The target is a PPC domain-containing protein from Fervidicoccus fontis.

Target sequence: MQVIPLKIPEGSKLPDFVISFIQVNGLKGGYLVGIGGLEEVEIGVLNRKTNQYEVSKFTRNGDSTIELLSITGNYFVKSDGNIAFHAHATFATGHEKVAGGHLISAKVSPYVELFLVETGIQVKTAFKHRDSQ

Starting antibody Fv, numbered sequentially along each chain: VH: EVQLQESGPSLVKPSQTLSLTCSVTGDSVTSKVLSWIRKFPGNKLEYMGYIWYNGNAHYHPSLKSRISITRDTSKNQYYLQLNSVTTEDTATYYCASQSSFVWGAGTTVTVSS VL: DIVLTQSPATLSVTPGDSVSLSCRASQSVNIVLHWYQQKSHESPRLLIKYASNLESGIPSRFSGSGSGTDFTLSINSVETEDFGMYFCQQTLEELVTFGGGTKLEIK

Predicted complex (target, then binder):
């Protein structure tokens, strides 16, 4: 098990930065937790009737940042070799304006501090329902 | 543990294609992220590219137009092709796994008329 | 590209000396920096991963430190088998890059 603290720099995109890191370093499976700031974020909420995400996009207002209160997720390499990456985010656009959902995309500003915990192939086994999807 | 061994020609003429093989033992070629790295005269190292678990290859931008990295899962091998070589491609070529931090011993290739 | 600059290029020491090798990155690589040793005609050998994590089977006289842009490999009481080439590698970003190396040689 390897714990990797990452400071994700301004302008980086999520989940792309983390997926690229997983690829370059040949990681197999694990989980992540993080906090930080965002310039913009897209989240989805699954509509069970249509089986599609209802998407909302948030952009920072003026000089304020979107406060990323939490990003939590997991990843593993599927049997076909593709990455299954699944993360949820909660964030504030103001003191009483909190939103969240399934992370689709985000742009980092000023940075995101994230712990990536590589645990190995057991994540694939534990979440085998996502291996065939 | 995983072992990597390069094989191929030691001399290639300019404008030809350099073809190298990496034989993988101790694990499957599909269970590792496998790369090609070269060391030029003067000891500069260049990461040429890698092949991901699903078989998709990723290349250094400066090589993208003339490089190919492929694998054969039945032989447990992966390959480098570098087209249109020049004398500036003279280097020691290594196969490596970034996921295991393991390198082959390298094979020296001279590009010369 | 993230440029890694190693110094010194050559370090001449007597067995028993303690030494430090420097690797500096042109931009932050967090802790995603690895150290290798390569002796003549051998495969590179991993010493340290993620700035400070000593690889299994590597003698405890080797240690790594640093984060961001400044990294150090330290060897306490150099032994005769330690002479050779040392280089750093960053794998934070897809364009993986290496330092130019430090040659550790007998004085």
């Amino acid at each position: 098990m390897q714990v990797i603290p990452l400071k994700i720099p301004e302008g980086s995109k999520l989940p792309d930065f983390v997926i690229s890191f997983i690829q370059v370093n040949g990681l197999k499976g694990g989980y992540l937790v993080g906090i930080g700031g965002l310039e913009e974020v897209e989240i989805g909420v699954l509509n069970r009737k249509t089986n599609q995400y209802e998407v909302s996009k948030f952009t920072r207002n003026g000089d304020s940042t979107i406060e990323l209160l939490s990003i939590t997720g997991n990843y593993f390499v599927k049997s076909d070799g593709n990455i299954a990456f699944h993360a949820h985010a909660t964030f504030a656009t103001g003191h009483e304006k909190v939103a969240g959902g399934h992370l689709i995309s985000a742009k980092v500003s000023p940075y995101v501090e994230l712990f990536l915990v590589e645990t190995g192939i057991q994540v694939k086994t534990a979440f085998k329902h996502r291996d065939s999807q | 543990e995983v072992q990597l061994q390069e094989s191929g020609p030691s001399l290639v003429k300019p404008s030809q294609t350099l073809s190298l093989t990496c034989s993988v033992t101790g694990d499957s070629v599909t269970s590792k992220v496998l790369s090609w790295i070269r060391k030029f005269p003067g000891n500069k190292l260049e990461y040429m590219g890698y092949i991901w678990y699903n078989g998709n290859a990723h290349y250094h931008p400066s090589l993208k137009s003339r490089i190919s990295i492929t694998r054969d899962t039945s032989k447990n091998q992966y390959y480098l092709q570098l087209n249109s070589v020049t004398t500036e491609d003279t280097a020691t070529y290594y196969c490596a796994s970034q996921s295991s931090f393991v390198w082959g011993a390298g094979t020296t290739v001279t590009v010369s008329s | 590209d993230i440029v890694l600059t190693q110094s010194p290029a050559t370090l001449s020491v007597t067995p028993g000396d303690s030494v430090s090798l420097s690797c500096r990155a042109s931009q932050s690589v967090n802790i995603v920096l690895h150290w290798y040793q390569q002796k003549s005609h051998e495969s590179p050998r991993l010493l340290i991963k993620y700035a400070s994590n000593l690889e299994s089977g590597i003698p405890s006289r080797f240690s790594g430190s640093g984060s961001g842009t400044d990294f150090t490999l330290s060897i306490n009481s150099v032994e005769t088998e330690d002479f050779g080439m040392y280089f750093c590698q960053q794998t934070l970003e897809e364009l993986v890059t290496f330092g130019g190396g430090t040659k550790l040689e007998i004085k």

All structures and effects on binding here come from computer modelling, not from measurement.

In round 1, what are heavy-chain Y53S and S99L, with light-chain E94L, likely to do to binding?

Prediction: Likely diminish it greatly. In CDR-H2, Y53 hydrogen-bonds to the backbone of target G26 and lies against G26, K28 and V77. Serine gives this up for a bond to the target's G81 backbone. L99 trades target G26 for V24, and L94 adds target S20. Nearby heavy-chain contacts also vanish, so the ring may brace this region. The starting design remains the current lead.

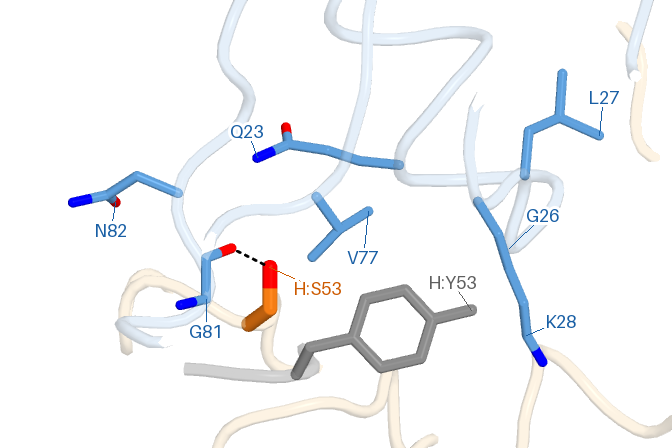
Heavy-chain Y53S near target G26, K28, V77 and G81, with the old side chain gray, the new one orange and target residues blue. The close-ups each come from a single predicted structure, whose polar contacts are dashed; some don't hold up in repeat predictions, and the text doesn't count them.

In round 2, do heavy-chain N54R and light-chain V32F and Y50F leave affinity intact?

Prediction: No, it drops sharply. In the current lead, N54 hydrogen-bonds to target N82, V32 touches target F21, and Y50 covers target Q2 and I4. The larger arginine and phenylalanine at 54 and 32 may crowd the interface, but the variant cannot be placed reliably, so the cause is unclear. The changes are dropped.

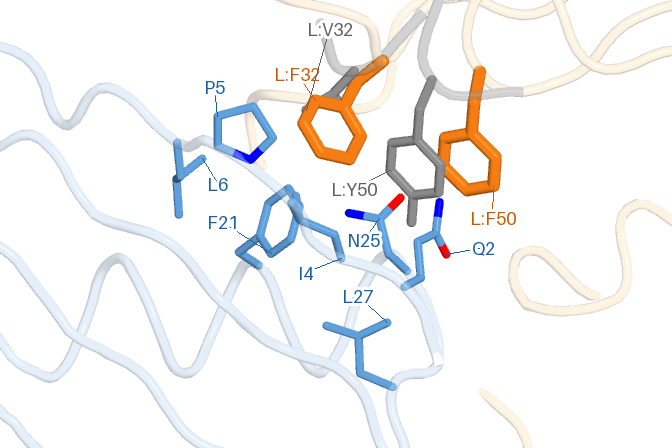
Light-chain V32F and Y50F with target Q2, I4 and F21.

In round 3, are heavy-chain N54L and light-chain T91S neutral for binding?

Prediction: No, they are detrimental. S91 preserves threonine's hydrogen bonds to target N25. L54 rests against target D80 and G81 but cannot bond to N82, plausibly the greater cost in this polar patch. Neither is kept.

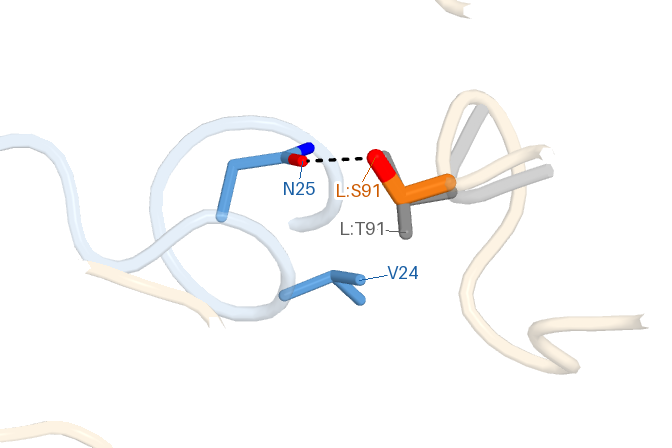
Light-chain T91S beside target V24 and N25.

In round 4, how are heavy-chain Y53H and light-chain Y50V likely to affect binding?

Prediction: Likely weaken it considerably. H53 touches target V77 and G81 but loses the bond to G26. V50 only grazes target Q2 and leaves I4 uncovered. Both sites may need tyrosine's reach, and the current lead stands.

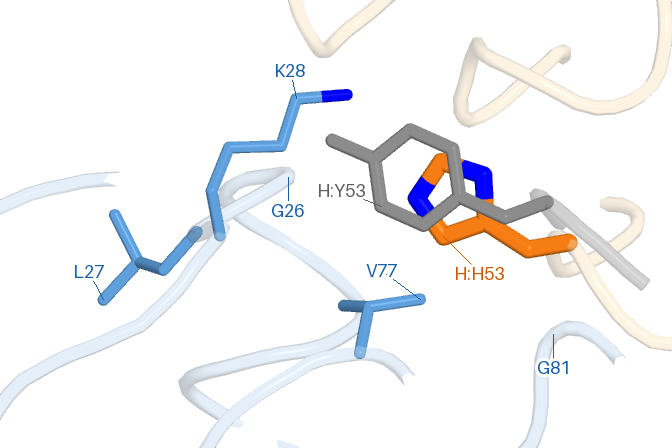
Heavy-chain Y53H with target G26, V77 and G81.

In round 5, does affinity hold with heavy-chain W52G and light-chain L92F?

Prediction: It actually increases. Tryptophan lies against target I22, Q23, V77 and I83 and bonds to the G81 backbone, whereas glycine makes no lasting contact. Its neighbours take over: heavy-chain V33 reaches target Q23, heavy-chain Y50 meets V24, and Y53 bonds to the L27 backbone. In CDR-L3, F92 swaps target F21 for the similarly hydrophobic L6 and F17. Removing bulk may let CDR-H2 settle better, though either change could be responsible. This becomes the current lead.

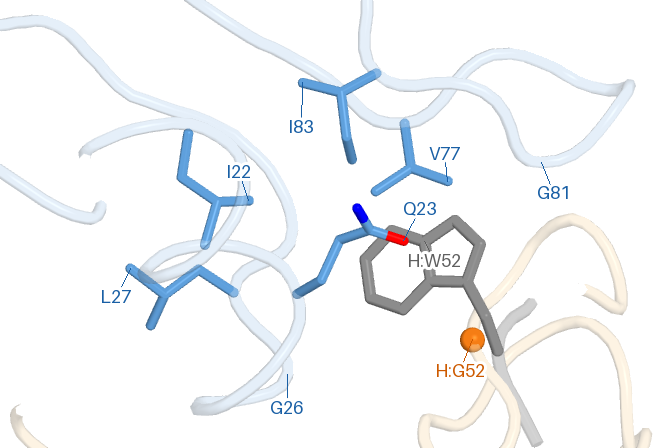
Heavy-chain W52G with target I22, Q23, V77 and I83.

In round 6, are light-chain I31M, N53T and E93V a neutral set?

Prediction: No, they are beneficial. T53 retains asparagine's hydrogen bond to target Q2 and also nestles against it. M31 sits on target P5 as isoleucine does, and position 93 only skims target V24 either way. The closer fit at Q2 may help, but the contacts explain little. All three join the current lead.

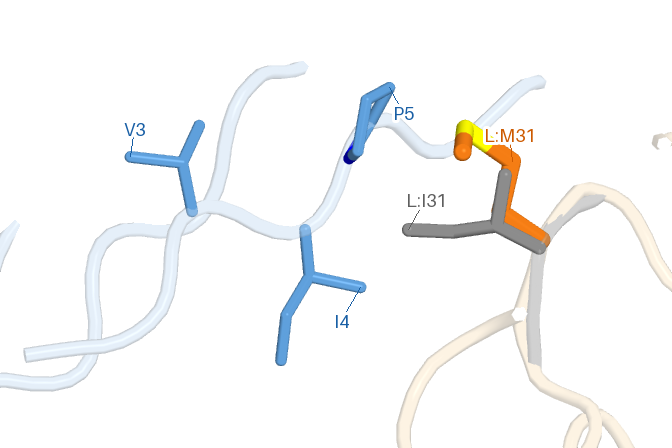
Light-chain I31M beside target I4 and P5.

In round 7, what should heavy-chain Y53F and S99M, with light-chain T53G, do to binding?

Prediction: Likely diminish it. F53 stays against the target but loses tyrosine's bonds to the G26 and L27 backbone. Light-chain G53 lets go of target Q2. M99 extends from target G26 to E118, apparently without making up for the lost bonds. None is kept.

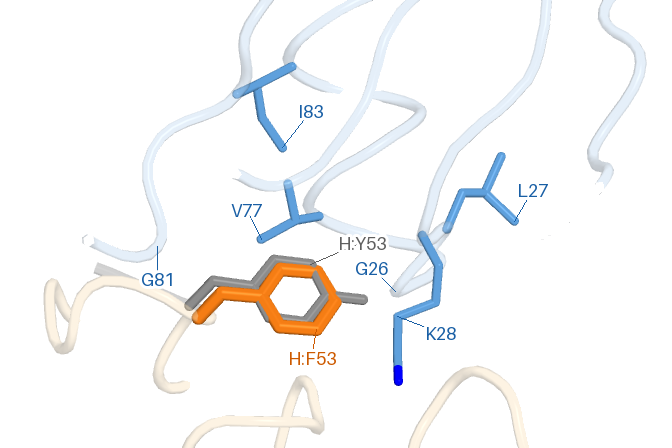
Heavy-chain Y53F with target G26, L27 and V77.

In round 8, do heavy-chain S31N and Y50F, with light-chain F92L, preserve affinity?

Prediction: Yes, it is essentially intact. Position 31 bonds to target K28 through its backbone, which asparagine can also do. F50 still meets target V24, and L92 keeps target F17 while exchanging L6 for F21. Tolerance of leucine here hints that W52G matters more in round 5. The current lead stays.

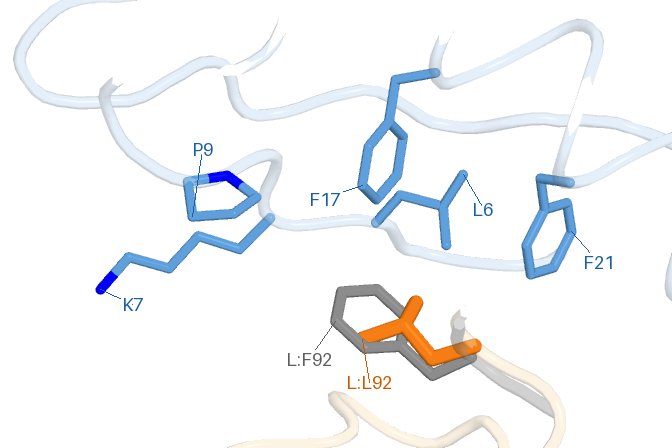
Light-chain F92L with target L6, F17 and F21.

In round 9, are heavy-chain N54D and light-chain Y50I and T91Y neutral?

Prediction: No, they are strongly detrimental. They alter the residues holding target N82, Q2 and I4, and N25, respectively. Aspartate might be repelled by target D80, and tyrosine might crowd N25, but without a dependable modelled complex these are guesses. All are discarded.

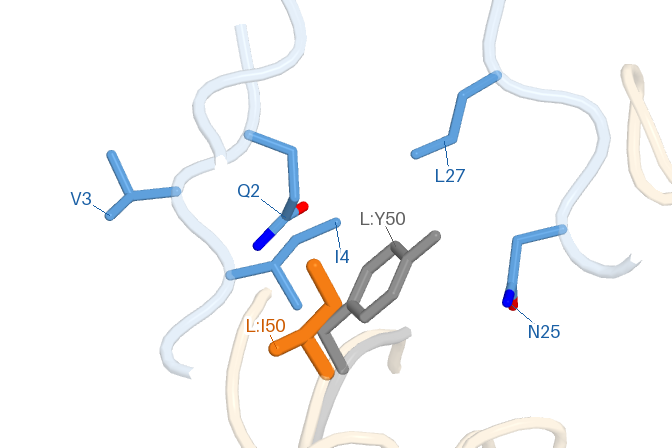
Light-chain Y50I, laid onto the earlier design's pose, near target Q2 and I4.

In round 10, what are heavy-chain S99Q and light-chain V96M likely to do to binding?

Prediction: Likely reduce it. In CDR-H3, Q99 keeps target G26, adds K28 and bonds to E118, while M96 closes on target V24. However, heavy-chain N54 loses its backbone bond to target G81, and heavy-chain Q98 shifts from target N25 to V24. The longer side chains may displace their neighbours. Neither carries forward.

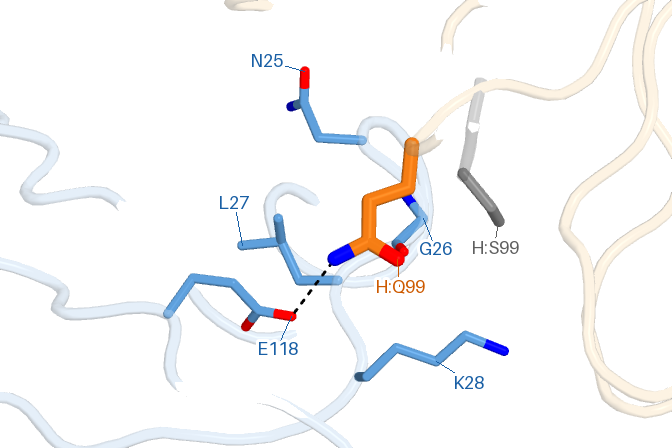
Heavy-chain S99Q with target G26, K28 and E118.

In round 11, do heavy-chain G52T and light-chain Y50Q and T91M leave affinity intact?

Prediction: No, it drops. T52 merely brushes target Q23, and Q50 retains little of tyrosine's contact with target Q2 and I4. M91 touches target V24 and N25 but loses the side-chain bond to N25, and light-chain M31 leaves target P5. A looser light-chain grip may be the cause. The current lead is unchanged.

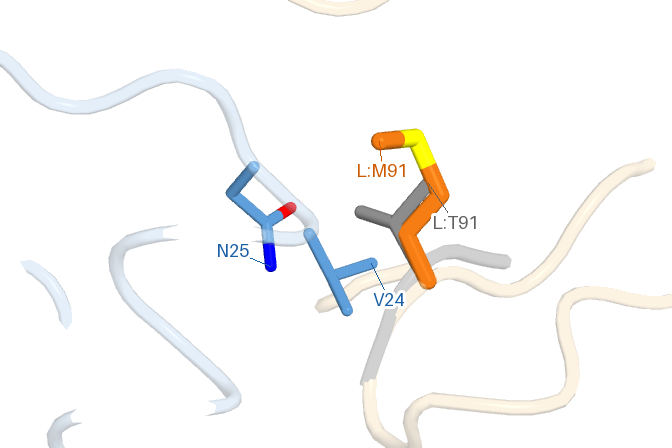
Light-chain T91M beside target V24 and N25.

In round 12, are heavy-chain G52Q and S99T, with light-chain E94K, neutral for binding?

Prediction: Yes, roughly neutral. Q52 gains a bond to target Q23, and T99 bonds to the target's G26 backbone and reaches K28. K94 touches target V24 as glutamate does, suggesting charge matters little there. The added bonds bring no clear gain, so the current lead stays.

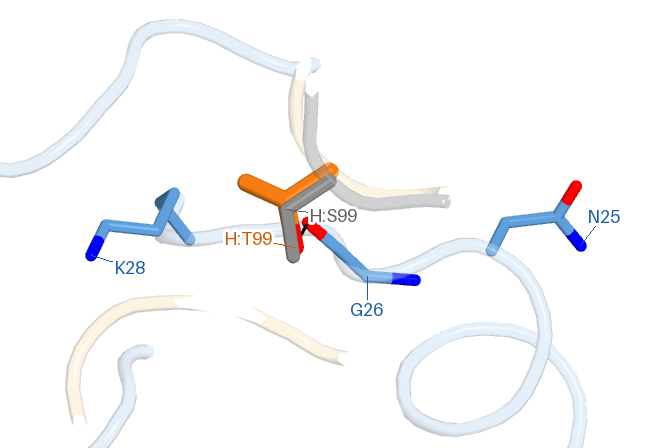
Heavy-chain S99T with target G26 and K28.

In round 13, what should heavy-chain S31T and G52R, with light-chain E94D, do to binding?

Prediction: Likely next to nothing. T31 loses the backbone bond to target K28. R52 touches target Q23 and bonds to S20, while D94 leaves target V24 to bond to S20 as well. Gains and losses may cancel, and the changes are not adopted.

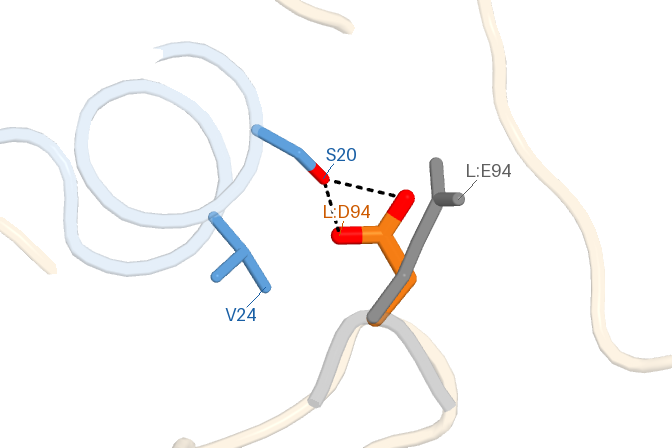
Light-chain E94D with target S20 and V24.

In round 14, does affinity hold with heavy-chain Y53G and S99K?

Prediction: No, it drops. G53 abandons target G26, L27 and V77, scarcely reaching D80 and G81. K99 forms a salt bridge with target E118, which apparently cannot offset the missing tyrosine. Both are set aside.

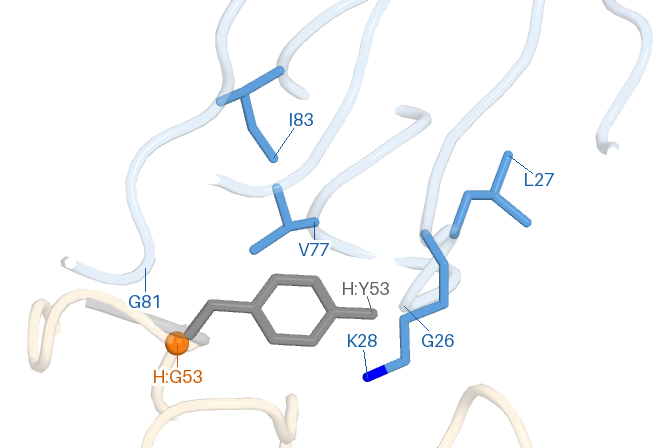
Heavy-chain Y53G with target G26, L27, V77 and G81.

The best design comes from round 6 and combines heavy-chain W52G with light-chain I31M, N53T, L92F and E93V. Its interface is confidently modelled, and it is predicted to bind far better than the start.

Final sequence: VH: EVQLQESGPSLVKPSQTLSLTCSVTGDSVTSKVLSWIRKFPGNKLEYMGYIGYNGNAHYHPSLKSRISITRDTSKNQYYLQLNSVTTEDTATYYCASQSSFVWGAGTTVTVSS VL: DIVLTQSPATLSVTPGDSVSLSCRASQSVNMVLHWYQQKSHESPRLLIKYASTLESGIPSRFSGSGSGTDFTLSINSVETEDFGMYFCQQTFVELVTFGGGTKLEIK

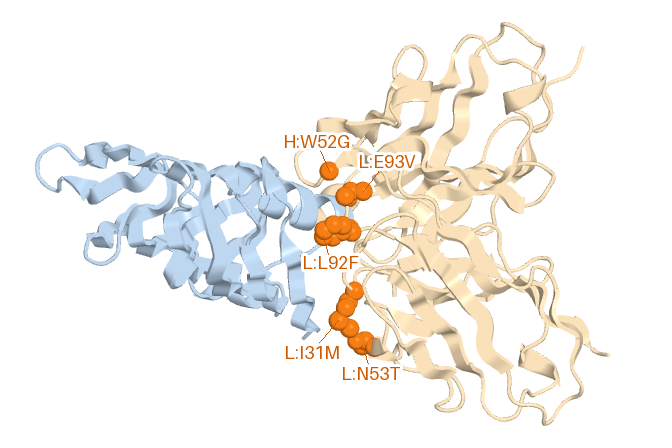
The final complex, with the target pale blue, the binder pale orange and side chains that differ from the start as orange spheres.

What does this target want from a binder?

With every change tested in combination, the advice is tentative. On the heavy chain, the predictions favor tyrosine at 53 to bond to the target's G26 and L27 backbone, asparagine at 54 for target G81 and N82, and serine or threonine at 99 against target G26. At 52 they favor glycine over tryptophan, with glutamine and arginine tolerated.

On the light chain, they favor tyrosine at 50 over target Q2 and I4, threonine at 53 and 91 for target Q2 and N25, and phenylalanine or leucine at 92 against target F17. Position 94 accepts either charge.

They argue against replacing heavy-chain Y53 or N54, or light-chain Y50 or T91. Long side chains at heavy-chain 99 also appear only in rounds with weaker predicted binding, even when they reach target E118.